# Substitutions in a minibinder against a PBS lyase

Our target was a PBS lyase from Methanomicrobiales, or possibly one domain of it.

Target sequence: MPTKIQRGDEMPKASPEKERIEYLISLLRVSDIDTRWRAARTLAGLGDIALSPLLSRVYDDDDNVRLLSIWALGRMGDLRAADAVSRCRDDDNHFVKMASEGAVSRLSR

Starting minibinder: SPIEKLIRFLEKQLRKVLRRLKAGSGEALERAEQTMQMIKDFLVELPDETVEEVKEYFSKSKDKEIKKLAEELIKEVEKEKEKEKAAQ

Backbone model:
């Protein structure tokens, strides 16, 4: 039986899940505060597939992206985020610092 | 101070909610609910002692409408935090 061959010269298509996650992350910096928070809440609910994308955003230049990524990581409860959120307690933004403290507390259980 | 900044943020959001509740249109009420949900989501993830400081501050508020709205908010936050602890 012929084996189905993956074509190595094609760029892998972004999965629908990956495209959705990237779209939701793009919403974390929009001006409407309610839209930002709904996106963060949705990301937190996606679980494992959102972990690495959110971790990559805890050092974003945008305060809202950092704040909401840390908030979502804390809400997810995945211990793999513990070191990253702990380092964010040194953030210069007061809300980011508060969210980091909350996330650390939640993950330290 | 971080707690002072948090309290100013909350007071600003709660006043926005009050304006929308008083406006009373379907759109205004929906926006008020969204803002209340956002505040709840944020506070639920903060340390319990930070929420207690917020509660103490608003318990002394001379603005009866803000005080009542803040008390309702904190009650919901406390309920959700207890639910999460019981699930563990």
């Amino acid at each position: 039986m012929p084996t189905k061959i993956q074509r190595g010269d094609e760029m892998p298509k972004a999965s629908p899940e990956k495209e959705r996650i990237e779209y939701l992350i793009s919403l974390l910096r929009v001006s409407d505060i309610d839209t930002r928070w709904r996106a963060a809440r949705t990301l937190a609910g996606l679980g494992d597939i959102a972990l690495s994308p959110l971790l990559s955003r805890v050092y974003d230049d945008d305060d809202n992206v950092r704040l909401l990524s840390i908030w979502a990581l804390g809400r997810m409860g995945d211990l793999r985020a513990a070191d990253a959120v702990s380092r964010c307690r040194d953030d210069d933004n007061h809300f980011v610092k508060m969210a980091s403290e909350g996330a650390v507390s939640r993950l330290s259980r | 101070s971080p707690i002072e900044k948090l309290i100013r943020f909350l007071e600003k959001q709660l006043r926005k909610v009050l304006r929308r509740l008083k406006a009373g249109s379907g759109e205004a009420l929906e926006r008020a609910e969204q803002t209340m949900q956002m505040i709840k989501d944020f506070l639920v993830e903060l340390p319990d002692e930070t929420v207690e400081e917020v509660k103490e501050y608003f318990s002394k508020s001379k603005d009866k409408e803000i005080k009542k709205l803040a008390e309702e908010l904190i009650k919901e936050v406390e309920k959700e935090k207890e639910k999460e602890k019981a699930a563990q």

Every structure and binding outcome here comes from computation, not from experiment.

## K5N and R31H

We begin with two positive residues on the binder. K5, in helix 1, rested against the target's H94, while R31, in helix 2, only grazed the target's D32 and D34.

Judged against the starting design, this variant's predicted hold was looser. It could not be placed on the target with confidence, so we had no contacts to explain why. We kept the starting sequence as the working design.

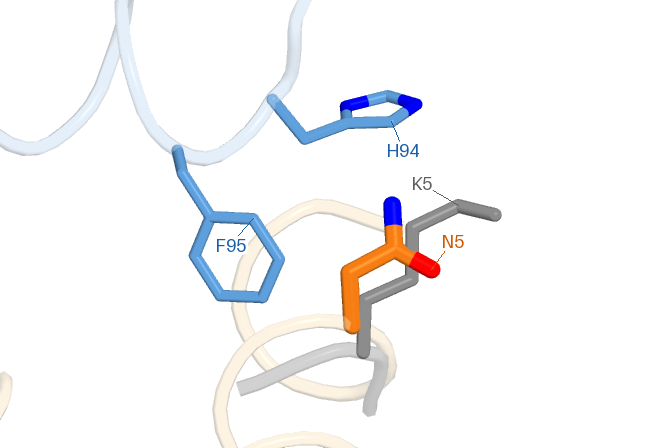
K5N beside the target's H94 and F95, with the old side chain gray, the new one orange and target residues blue, as in every close-up. Each close-up shows one of several predicted models, with close polar atoms joined by dashes; only those that persist from model to model count as bonds in the text.

## P47R

The binder's P47 sat in the loop after helix 2, against the target's E101 and G102.

This variant was predicted to bind far more tightly, and it became the working design. The arginine lay against E101 and gave up G102. A positive side chain beside a glutamate plausibly helped, although no salt bridge appeared, so the contacts only partly explained the gain.

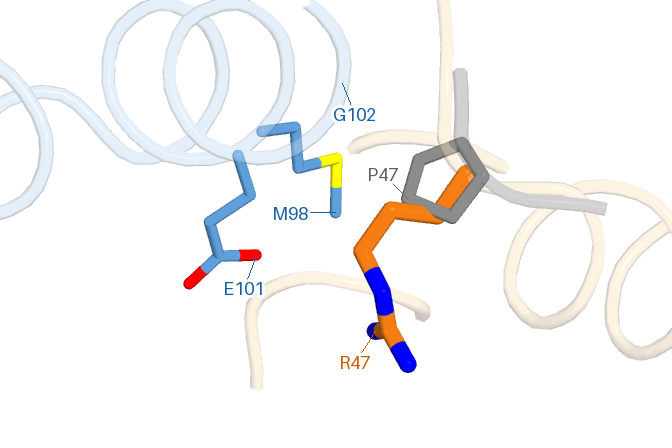
P47R with the target's M98, E101 and G102.

## F42D

In the binder's helix 2, F42 nestled against two target aromatics, W37 and F95.

With F42D, the modelled hold loosened, and we kept the phenylalanine. The aspartate found no stable contact, and the binder adopted a different pose. A small, charged group is costly to bury and probably could not replace a ring among other rings.

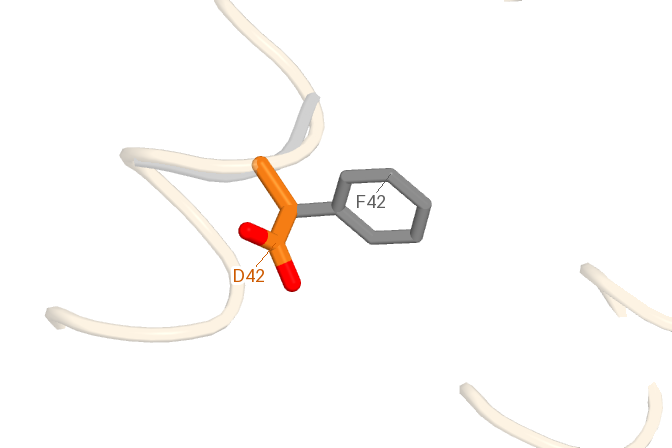
F42D, with the old binder overlaid on the new pose and no target residue near enough to draw.

## R47E and Q88N

The binder's R47 leaned on the target's E101, and its last residue, Q88, on the target's R109.

In silico, the pair lowered affinity, and neither was kept. E47 still met E101, but now negative faced negative, while N88 only brushed R109. Repulsion is a natural suspect, though we cannot separate it from the change at the tail.

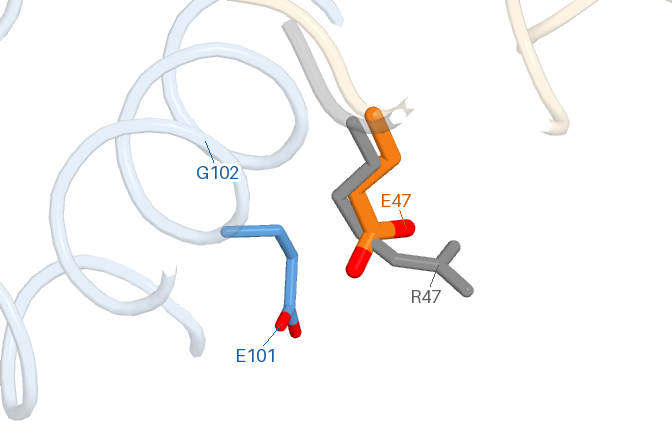
R47E with the target's E101 and G102.

## L6M and R20W

Both positions belonged to the binder's helix 1. L6 fitted against the target's F95 and M98, and R20 scarcely reached the target's D34.

Carrying these substitutions, the binder formed a much weaker predicted interaction than the working design, which stood. No reliable pose emerged. Flexible methionine may have fitted less well than branched leucine, or tryptophan may have suited an acidic neighborhood poorly, but there were no contacts to check.

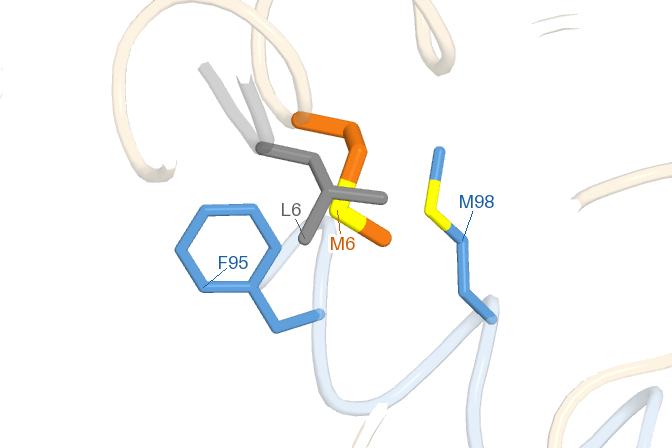
L6M with the target's F95 and M98.

## T35H and D41E

In helix 2, the binder's T35 hydrogen-bonded to the target's D34. The binder's D41 lay against the target's W37 and W71, with a salt bridge to target R41 and a backbone hydrogen bond involving W71.

Against the working design, this variant lost heavily on predicted affinity and was dropped. H35 merely skimmed the target's I33 and D34. E41 kept its salt bridge and backbone bond and leaned on R41, but no longer nestled against the tryptophans. The binder's R31 also lost its bridge to D32, and F42 lost F95. Preserving charge was not enough here; the longer acid, the bulkier histidine or both may have unseated the helix.

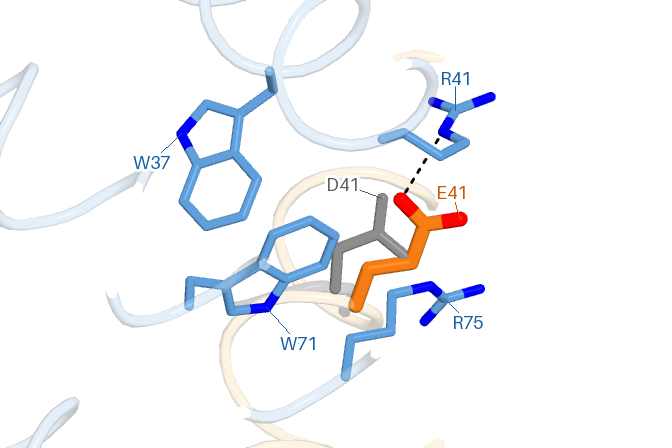
D41E with the target's W37, R41, W71 and R75.

## Q13E and R31L

The binder's Q13, in helix 1, just reached the target's I33. In the working design, binder R31 formed salt bridges with target D32 and D34.

This variant's computed hold was looser, so the working design stayed. E13 remained as marginal as the glutamine, and L31 had no lasting contact. Leucine cannot pair with aspartates, which makes the lost bridges the likelier cause, though the new negative charge could also have mattered.

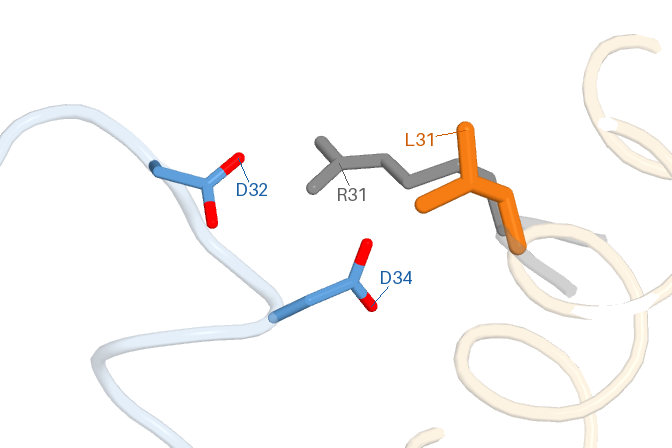
R31L with the target's D32 and D34.

## R47Y

Here the binder's R47, lying against the target's E101, was replaced on its own.

The tyrosine variant was predicted to bind far less tightly, and arginine stayed. Its pose was too uncertain to read. Tyrosine offers no positive charge, and its broad ring may also have been awkward in this loop.

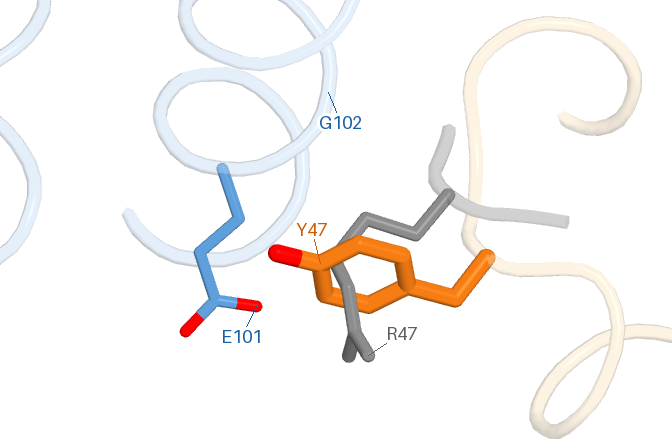
R47Y with the target's E101 and G102.

## Q34N and R47S

The binder's Q34, in helix 2, rested on the target's D34 and hydrogen-bonded to the target's R38. Binder R47 still lay against E101.

With both shortened, the predicted hold loosened sharply, and we kept neither. N34 retained D34 but lost the bond to R38, and S47 left E101, only grazing the target's G102. Each side chain seemed too short for its old partner, so either could have contributed.

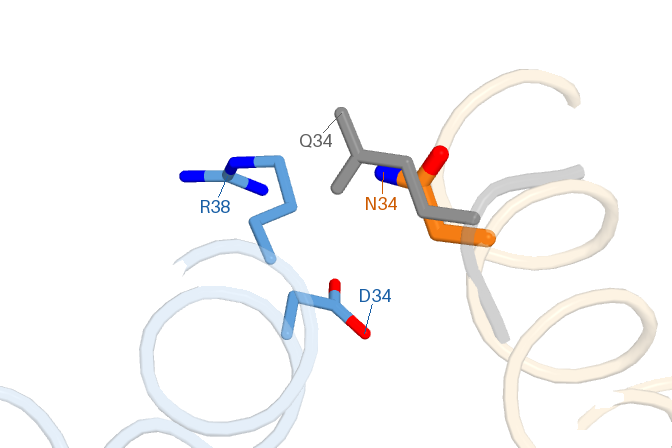
Q34N with the target's D34 and R38.

## K5E and Q88T

These substitutions sat at opposite ends of the binder, where K5 met the target's H94 and Q88 met the target's R109.

In silico, they raised affinity, and both entered the working design. E5 stayed against H94, added a hydrogen bond to it and also reached the target's F95, while T88 made no persistent contact. A carboxylate is a good partner for histidine, which points toward E5, although it was never tested alone.

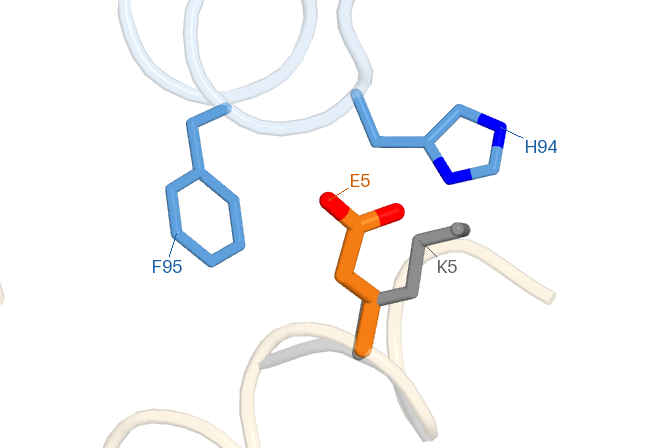
K5E with the target's H94 and F95.

## K16L

The binder's K16, in helix 1, made only glancing contact with the target's I33.

Carrying K16L, the binder roughly matched the working design in predicted strength, and we stayed with lysine. The leucine had no regular partner, although binder P2 picked up the target's M98. Position 16 was probably too peripheral for a hydrophobic side chain to pay off.

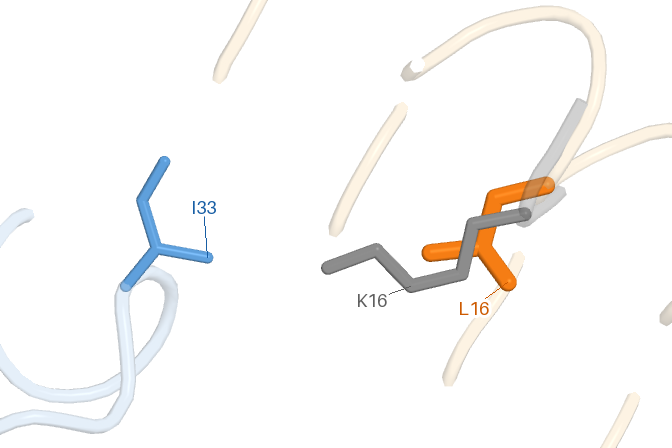
K16L with the target's I33.

## S1D and M38L

The binder's first residue, S1, hardly met the target's H94. Its M38, in helix 2, lay against the target's I33 and W37.

Against the working design, this variant lost badly on computed affinity and was set aside. D1 stayed marginal, while L38 kept W37 but traded I33 for the target's D34. Nearby, binder R31 lost its bridges to D32 and D34, and binder Q34 no longer rested on D34. The losses clustered around position 38, suggesting that branched leucine fitted worse than slender methionine, though S1D was not ruled out.

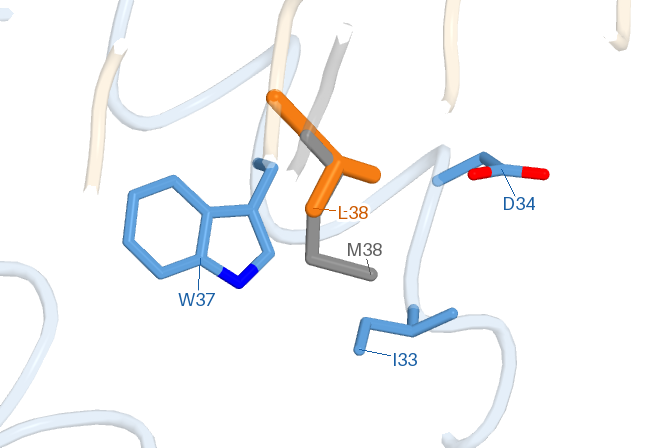
M38L with the target's I33, D34 and W37.

## S1H and Q37S

Both original residues were on the fringe, with binder S1 brushing target H94 and binder Q37, in helix 2, brushing target R41.

The variant's modelled hold was looser, and the working design stood. The replacements touched the same partners just as lightly. Elsewhere, binder E80 gained a salt bridge to target R75, and binder D41 came off target W37. A small shift may have been responsible, but the contacts gave no clear explanation.

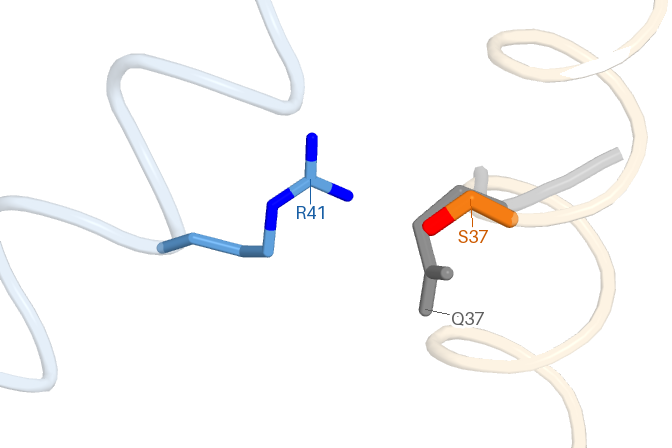
Q37S with the target's R41.

## Q34G and T35E

The binder's Q34 rested on target D34 and bonded to target R38. Its neighbor T35 made hydrogen bonds to D34, including through the backbone.

This variant was predicted to bind less tightly and was not kept. Both new residues only skimmed D34, and those hydrogen bonds disappeared, as did binder R31's bridge to D34. Binder D41 did settle against target R41. Glycine has no side chain and tends to weaken helices, while glutamate brings like charge toward an aspartate, so both were plausible causes.

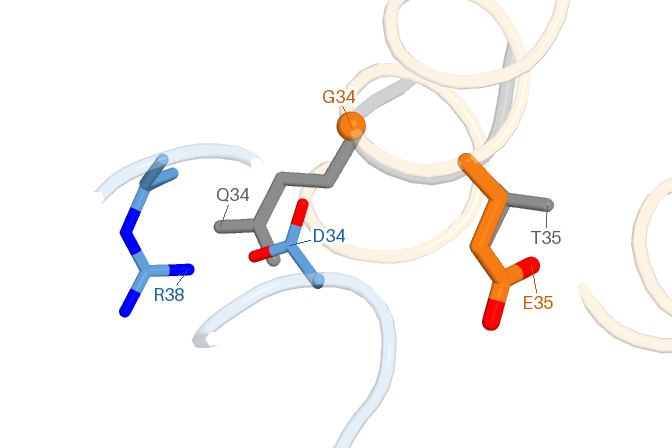
Q34G and T35E with the target's D34 and R38.

## E45M and R47P

The binder's E45, late in helix 2, lay against the target's W71, R75 and R106, forming salt bridges with the arginines. R47, against target E101, reverted to its original proline.

With this pair, the predicted hold tightened, giving us a new working design. M45 gave up the bridges but kept those neighbors and added the target's G74 and A103. P47 regained G102 alongside E101, and binder L46 reached target A99, while E5 kept its bond to H94 but no longer rested on it.

Why would this help, when arginine had earlier outperformed proline? Methionine probably filled a largely nonpolar recess, lined by tryptophan, small residues and arginine stems, better than glutamate did. Proline may have suited that new fit, but M45 was never tried with R47.

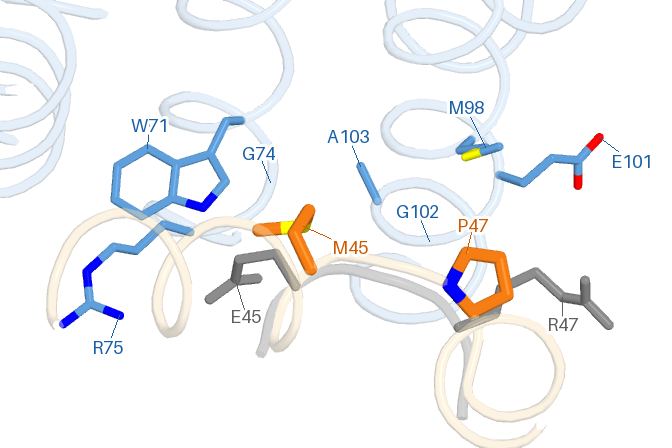
E45M and R47P with the target's W71, G74, R75, M98, E101, G102 and A103.

## D41H and F42R

The binder's D41 still engaged the target's W37, R41 and W71, and binder F42 sat against W37 and F95.

In silico, these substitutions greatly lowered affinity, and we kept neither. The pose changed, and neither new residue held a stable contact. Histidine removed the negative partner of target R41, and arginine put charge into an aromatic patch; either could have dislodged the binder.

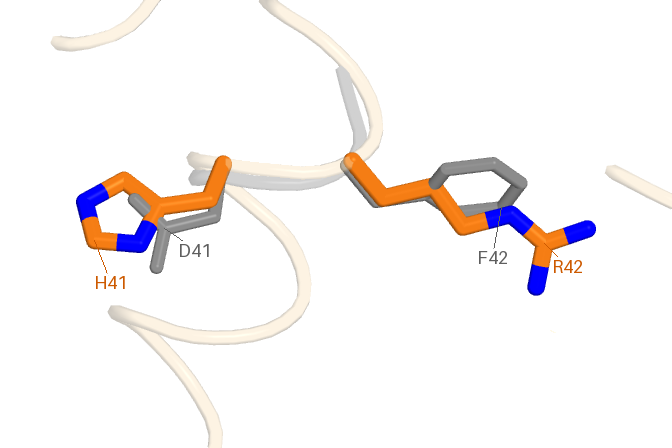
D41H and F42R, with the old binder overlaid on the new pose and no target residue near enough to draw.

## What this target wants

The best design was the one from the E45M and R47P variant. It differed from the start by K5E, E45M and Q88T, and was predicted to bind far more strongly, with a confidently modelled interface.

Final minibinder: SPIEELIRFLEKQLRKVLRRLKAGSGEALERAEQTMQMIKDFLVMLPDETVEEVKEYFSKSKDKEIKKLAEELIKEVEKEKEKEKAAT

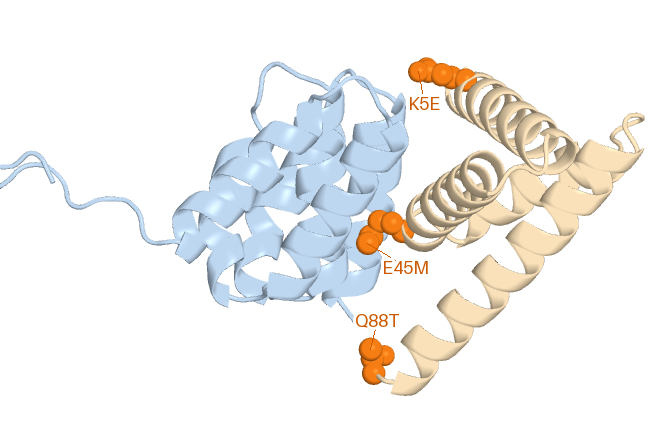
The final complex, with the target pale blue, the binder pale orange and side chains that differ from the start as orange spheres.

The predictions favored a hydrophobic center. Binder L6, F9, M38, F42 and L46 covered the target's I33, W37, F95, M98 and A99, and M45 extended that surface toward W71 and A103. F42 had the most direct support, from a single substitution, while F9 and L46 were never varied.

Around that center, they favored polar side chains of the right length and charge: binder E5 for target H94, R31 for D32, Q34 for R38, T35 for D34, and the short acid D41 for R41. Position 47 depended on context, with arginine preferred alongside E45 and proline serving alongside M45.

They disfavored charge at binder position 42, tyrosine at 47, and variants that put an acid beside target D34 or E101. Even conservative swaps such as D41E, Q34N and M38L appeared in much weaker predicted binders, although always with a second substitution that could share the blame.